Side-chain replacements in a minibinder against SUMO

The target is the small ubiquitin-related modifier, SUMO, a protein that cells attach to other proteins to regulate them. The binding site combines the edge of its β-sheet, the neighbouring helix and the C-terminal tail of this construct. The binder is a 91-residue minibinder. All structures and outcomes here are computed, so each change in binding is a prediction rather than a measurement.

Target sequence: MSEEKPKEGVKTENDHINLKVAGQDGSVVQFKIKRHTPLSKLMKAYCERQGLSIRQIRFRFDGQPINETDTPAQLEMEDEDTIDVFQQQTGGNILKGVVFSF

Starting binder: SPLIRSIPPAELRIRVIVEYDDRRGVWDQTVEYFRRDPNRPNVFNLIRVEYYVFRTEEAMMAKVRELRAFMGPYEIVIDDEGNPPVYPLPQ

Modelled complex:
Amino acid sequence: MSEEKPKEGVKTENDHINLKVAGQDGSVVQFKIKRHTPLSKLMKAYCERQGLSIRQIRFRFDGQPINETDTPAQLEMEDEDTIDVFQQQTGGNILKGVVFSF
Amino acid sequence: SPLIRSIPPAELRIRVIVEYDDRRGVWDQTVEYFRRDPNRPNVFNLIRVEYYVFRTEEAMMAKVRELRAFMGPYEIVIDDEGNPPVYPLPQ
């Protein structure tokens, strides 16, 4: 078993994977995150960008909820994978009081 | 608005609230602009409100898409040191 890898192949700028976060309105926000970084950091950054609390939205990957301690590696995410976002607001978000955030 | 156009997209937030007014038969649209607080990077302050009226849903949504396109594409880099990301500015 060979565990020796070229050191130059582990440069920090190449450790990130690209993930897309897709909203119900068709919006896409791209993230770069390391495979071992908790996805809670991505989710918090998304909420800050959108002006939402994390309690107002849910994040899913392959239809499954993403937990705060999950990492891209643990969920076996690959480059350019998509995370889906769903808002938990109801009622007034249909045609009256619909909110878009950019 | 010259003020809004001078703000880098990474420091700008736009919230759009749309509602159909049955009495008038129109779509009311409120556009709220926020700017990142210079001393609190996770805080956005309301700086401008614009009101629009559209006769059709199509025209109303065209404005929403225009506002989305104004913000441009962007990406967020999550620092593995745990620091909050700084949104890259679209060109």

In the starting model, the binder's fourth strand, Tyr74 to Ile78, runs alongside target Val29 to Ile33, close to Arg49 of the target helix. Its first strand pairs with the target's tail, while its second helix lies against the tail's Phe100 and Phe102. Every replacement is made in the binder, and each variant is built on and compared with the best design so far.

1. I78T, in the fourth strand, weakens the modelled interaction. Ile78 rests against target Phe31 and Ile33 and makes backbone hydrogen bonds to Lys32 and His16. The variant cannot be placed reliably, so its contacts are unknown. Threonine keeps the β-branch that suits a strand, but is probably too small and polar for this hydrophobic patch.

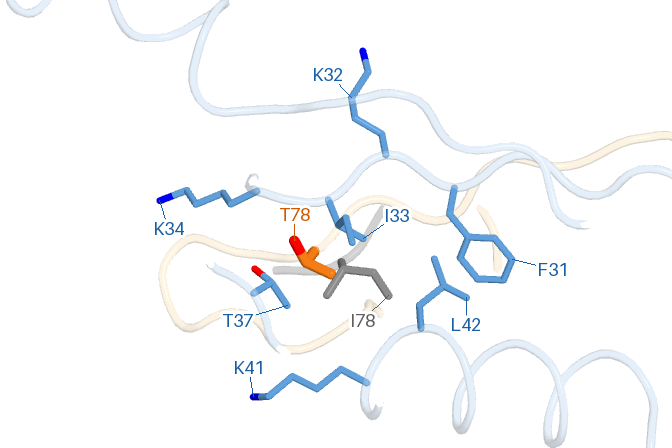
I78T near target Phe31, Lys32 and Ile33, with the old side chain in gray, the new one in orange and target residues in blue. Throughout, dashed lines are the polar contacts of just the one model drawn; only those that persist from model to model count as bonds in the text.

2. With I76N, in the same strand, predicted affinity decreases. Ile76 lies against target Val29 and Phe31 while its backbone pairs with Gln30 and Lys32. No dependable complex emerges with asparagine, whose amide would presumably find few hydrogen-bond partners among those nonpolar side chains.

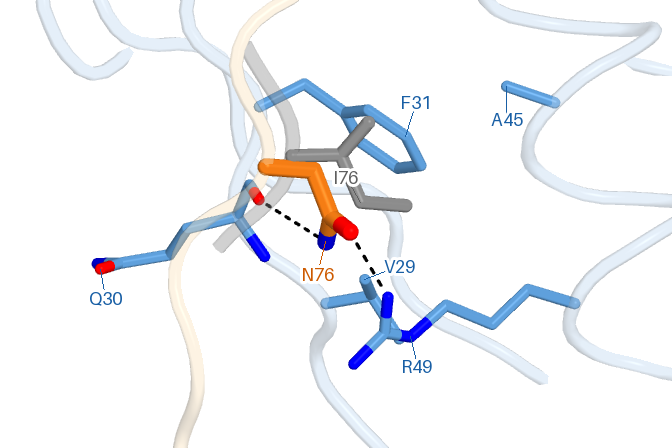
I76N beside target Val29, Gln30 and Phe31.

3. The E75W variant is expected to be a weaker binder. Glu75, also in the fourth strand, lies between target Gln30 and Lys32, a polar setting that suits a carboxylate. The tryptophan's position is uncertain, but it removes a negative charge near the lysine and may be too bulky.

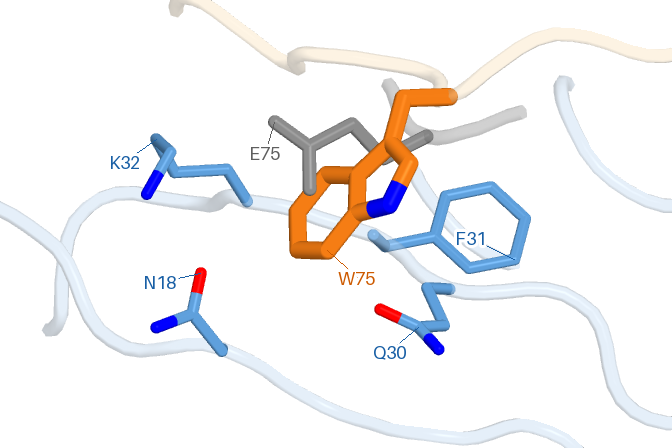
E75W with target Gln30 and Lys32.

4. Y74R lowers the predicted affinity. From the fourth strand, the Tyr74 ring contacts target Val29 and Arg49. The variant has no trustworthy binding mode to inspect, though losing the ring and bringing a positive charge toward Arg49 would both plausibly hurt.

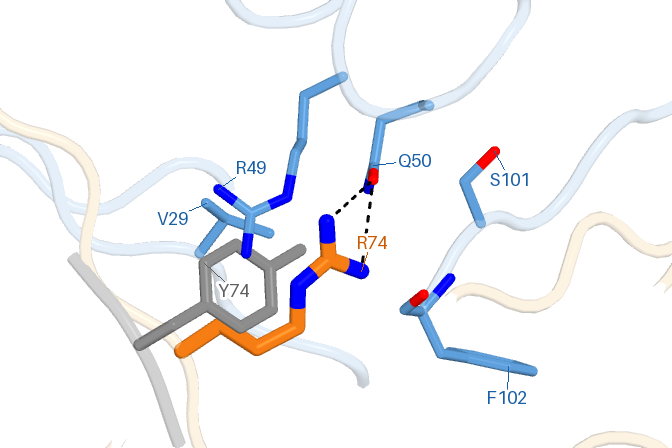
Y74R near target Val29, Arg49 and Gln50.

5. P85Y, in the fifth strand, makes the modelled interaction much stronger, and this becomes the best design so far. Neither proline nor tyrosine touches the target consistently. The binder shifts on the target, and its Arg68 loses contact with target Ser27. The contacts do not explain the gain; releasing proline's backbone constraint may let the binder settle differently.

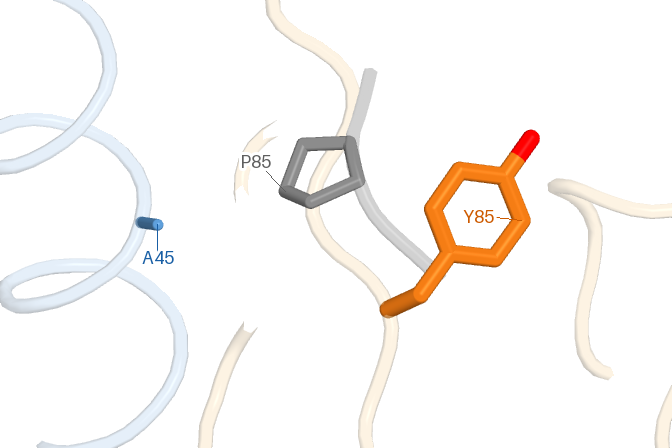
P85Y with target Ala45.

6. For R15Y, in the first strand, predicted affinity decreases. Arg15 leans on target Val99, whereas tyrosine touches Ser101 instead. Giving up a hydrophobic neighbour for a small polar one may be a poor trade, and arginine stays for now.

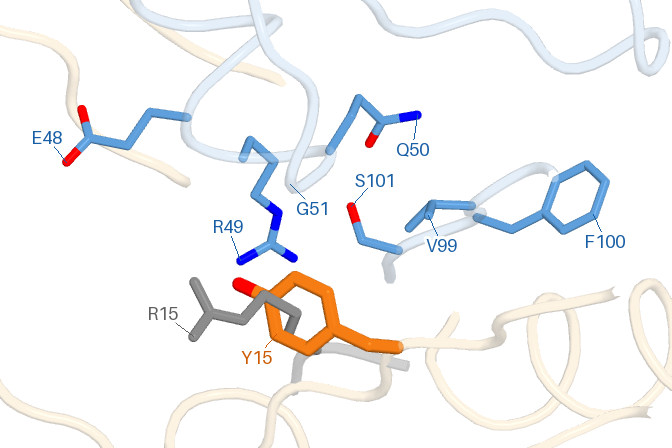
R15Y near target Val99, Phe100 and Ser101.

7. V16M, the next position along that strand, gives a weaker modelled interaction. Methionine keeps valine's backbone bond and side-chain contact with target Phe100, and also reaches Phe102. Binder Glu19 now touches target Gly97, and binder Arg68 forms a salt bridge with Asp25. However, binder Val18 loses its backbone bond to Gly97 and its contact with Val98, suggesting that the longer side chain pushes the tail out of place.

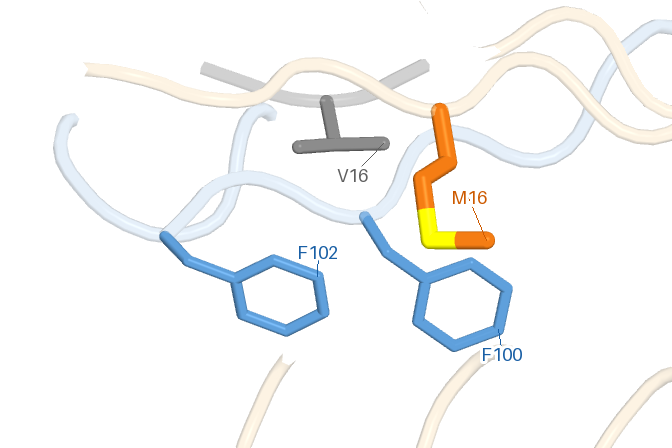
V16M beside target Phe100 and Phe102.

8. R68K, in the second helix, leaves predicted affinity essentially unchanged, so arginine is retained. In the best design so far, Arg68 lies against target Phe102, and lysine does the same. Both have a long aliphatic stem, which seems sufficient for this contact.

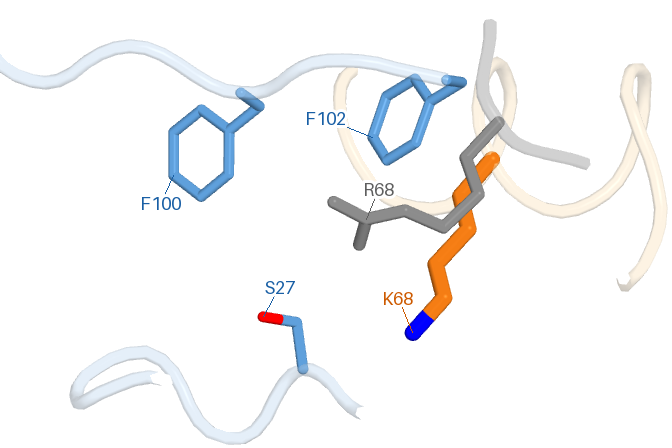
R68K with target Ser27, Phe100 and Phe102.

9. The I14D variant is expected to be a much weaker binder. Ile14, in the first strand, engages target Phe102 through both backbone hydrogen bonding and its side chain. With aspartate, no reliable complex is found. A short, charged residue that is poorly suited to strands probably undermines both interactions.

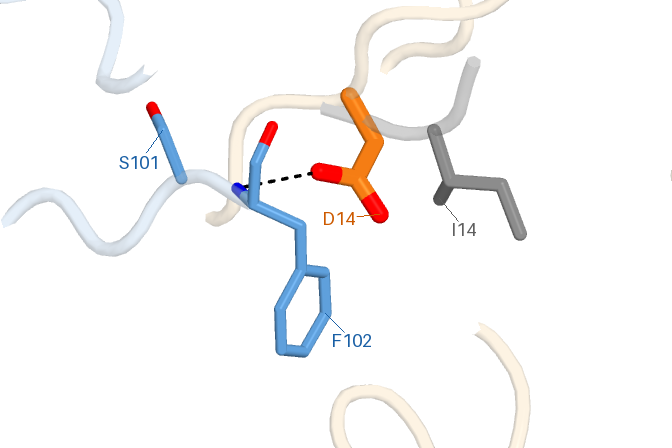
I14D next to target Ser101 and Phe102.

10. With V16A, the modelled interaction gets stronger, and the replacement is carried forward alongside P85Y. Alanine preserves the backbone bond to target Phe100 but gives up valine's contact with the ring, while binder Arg68 gains a salt bridge to Asp25. That bridge also appeared with methionine, so it is unlikely to be the whole explanation. More probably, a small side chain leaves the tail room to settle.

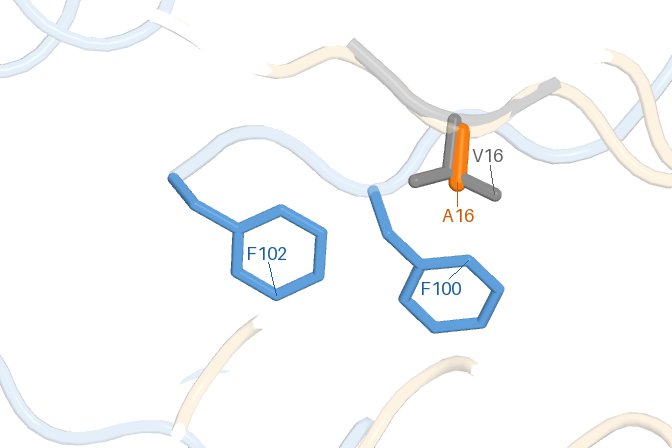
V16A with target Phe100 and Phe102, the old binder laid onto the new pose.

11. R15F increases the predicted affinity and joins the best design so far. Phenylalanine keeps arginine's contact with target Val99 and adds Ser101. Elsewhere, binder Tyr74 switches its hydrogen bond from target Gln50 to Arg49. Tyrosine at position 15 let go of Val99, so covering both tail residues may be what counts. Tyrosine was tried with Val16 still present, though, so its hydroxyl cannot take all the blame.

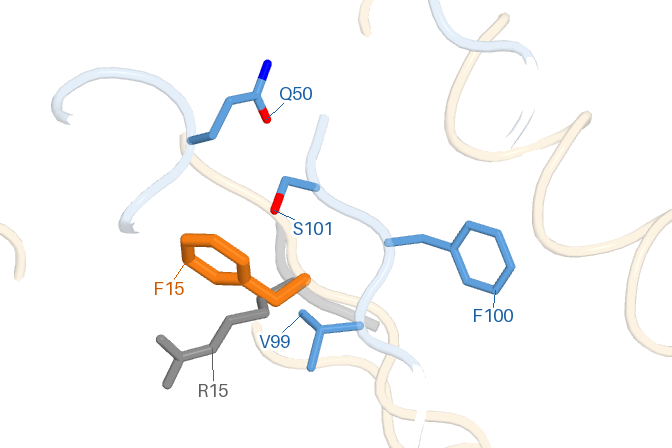
R15F near target Gln50, Val99 and Ser101.

12. E75D makes the modelled interaction much weaker. Glu75 by now forms a salt bridge with target Lys32 and also touches Gln30. Aspartate stays against Gln30 and hydrogen bonds to it, but loses Lys32. Binder Leu89 also leaves Gln30, while Ala16 picks up target Phe102. The charge is the same, so the extra reach of glutamate appears to be what matters.

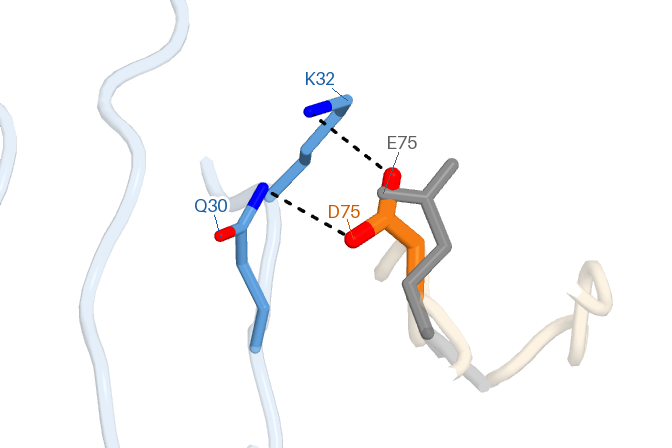
E75D with target Gln30 and Lys32.

13. Predicted affinity falls with L89S, in the loop near the binder's C-terminus. Leu89 rests against target Gln30, whereas serine makes no lasting contact, and binder Tyr74 loses its hydrogen bond to Arg49. The leucine probably helps cover the edge of the interface, which serine is too short to do.

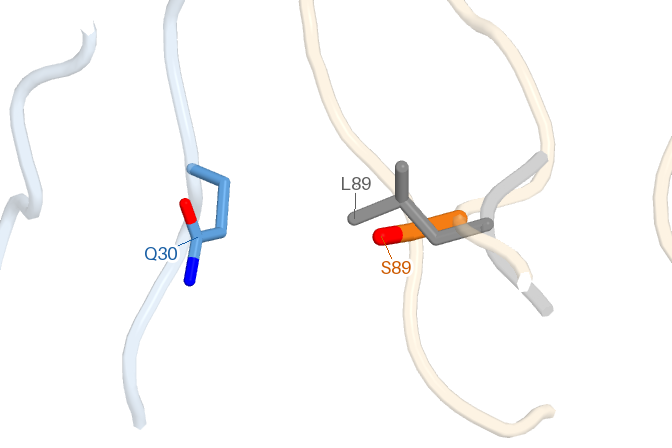
L89S beside target Gln30.

14. P9Q, in the loop before the first strand, makes no clear difference to predicted affinity and is not kept. Pro9 only grazes target Arg49, and glutamine has no consistent partner. Binder Ala16 gains contact with Phe102, to no evident benefit. Position 9 seems peripheral to the interface.

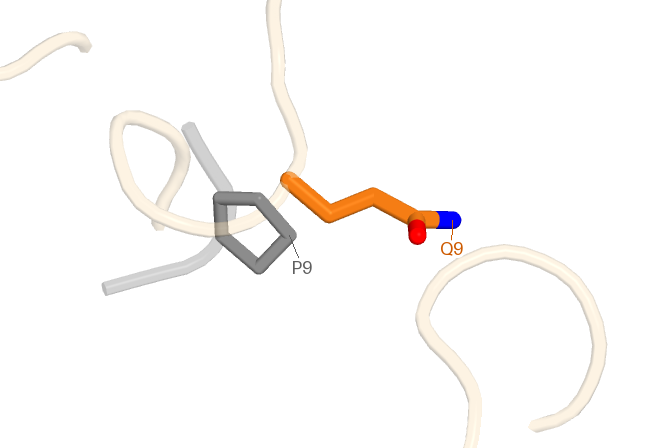
P9Q, with no target residue close enough to be drawn.

15. With I76V, the design is expected to be a much weaker binder. Ile76 now contacts target Val29, Phe31 and Arg49. Valine keeps the backbone bonds to Gln30 and Lys32, but of those side chains it reaches only Phe31. Taken with the asparagine variant, this suggests that the position must be both hydrophobic and large enough to span the groove between the target's strand and helix.

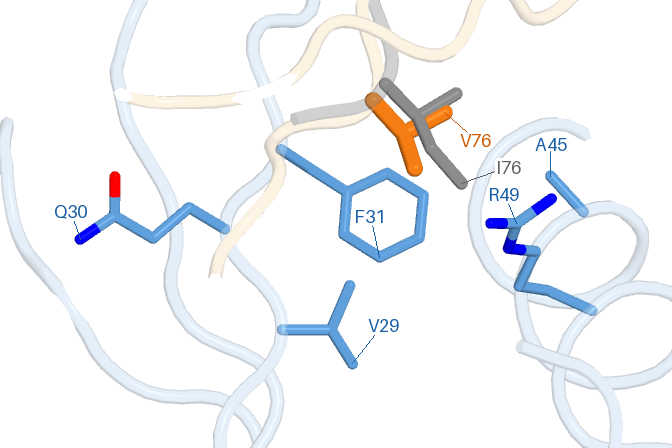
I76V among target Val29, Phe31 and Arg49.

16. M61F, in the second helix, weakens the modelled interaction. Both methionine and phenylalanine lie against target Phe100, and binder Ala16 again gains Phe102. The contacts offer no clear reason for the loss, although a rigid ring may fit around Phe100 less easily than a flexible chain.

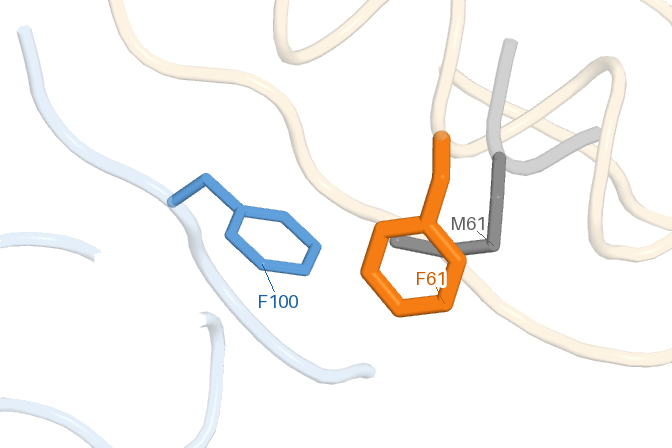
M61F against target Phe100.

17. For G82N, in the fifth strand, predicted affinity decreases sharply. Gly82 only brushes target Lys41, and the variant yields no credible bound arrangement. So slight a contact hardly explains the result. There may be no room for a side chain, or the backbone may need glycine's freedom.

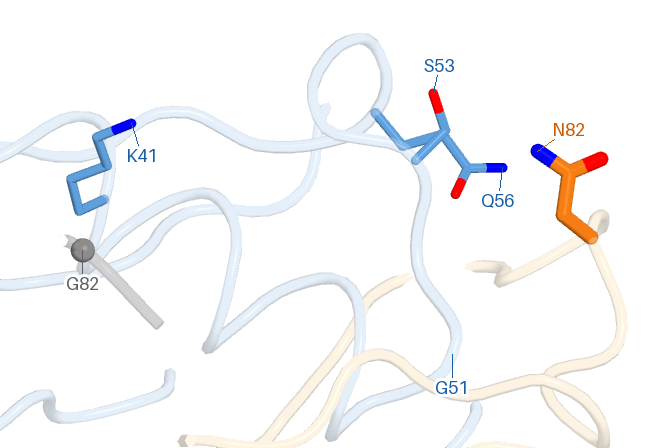
G82N near target Lys41, Ser53 and Gln56, the variant laid onto the earlier design's pose.

18. The M71Q variant is expected to be a weaker binder. Met71, in the second helix, touches target Phe102, and so does glutamine. Binder Ala16 gains contact with Phe102, and binder Val18 a backbone bond to Gly97, without making up the loss. A polar amide is presumably a poorer neighbour for the ring than methionine's thioether.

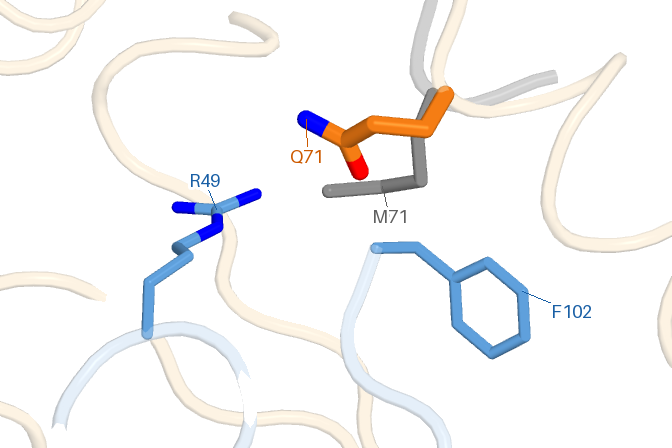
M71Q with target Arg49 and Phe102.

19. A16V restores the original residue, now next to Phe15, and the modelled interaction gets much weaker. The backbone bond to target Phe100 persists and valine regains contact with its ring. However, binder Phe15 loses target Val99, and binder Tyr74 loses its hydrogen bond to Arg49. As with methionine, extra bulk here seems to cost contacts elsewhere along the tail.

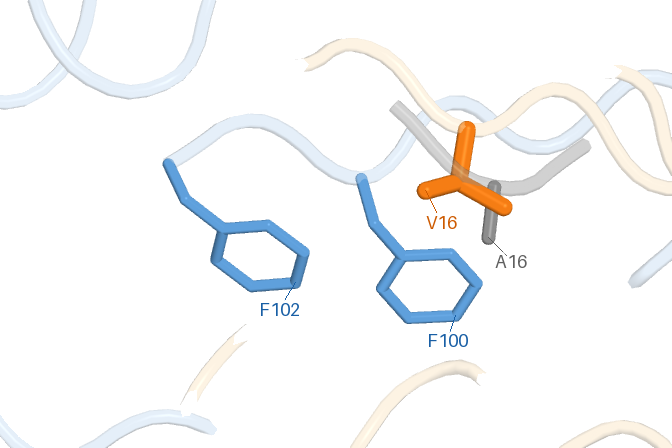
A16V beside target Phe100 and Phe102.

The best design overall carries P85Y, V16A and R15F. It is expected to be a much stronger binder than the starting design, and its interface is modelled with confidence.

Final binder: SPLIRSIPPAELRIFAIVEYDDRRGVWDQTVEYFRRDPNRPNVFNLIRVEYYVFRTEEAMMAKVRELRAFMGPYEIVIDDEGNPYVYPLPQ

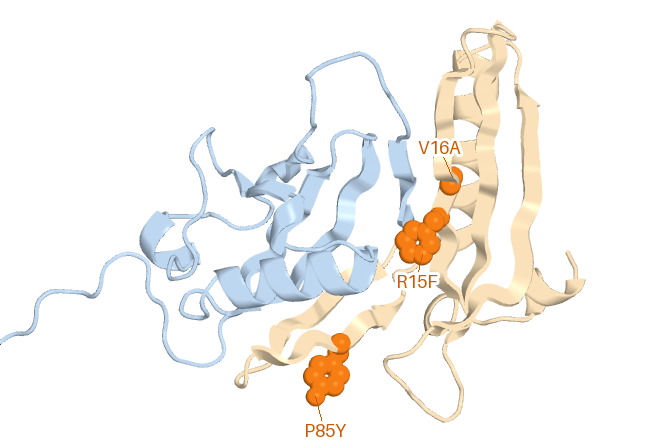
The final complex, with the target in pale blue, the binder in pale orange and the side chains that differ from the start as orange spheres.

For this target, the predictions favor a binder that pairs with both the sheet edge and the tail. Along the sheet edge, they favor isoleucine at binder positions 76 and 78, against target Phe31 and its neighbours, with Tyr74 meeting Val29 and Arg49. Glu75 has the charge and length to reach target Lys32, and Leu89 covers Gln30.

Along the tail, the predictions favor hydrophobic Ile14 against target Phe102, Phe15 across Val99 and Ser101, and a small alanine at position 16. In the binder's helix, methionines at 61 and 71 suit the target's Phe100 and Phe102, while position 68 accepts arginine or lysine. Gly82 and Tyr85 are also favored, for reasons their direct contacts do not reveal.

The changes to avoid, on these predictions, are polar residues at the hydrophobic positions, shorter side chains at 75, 76 or 89, a positive charge at 74, and added bulk at 16, 61, 75 or 82.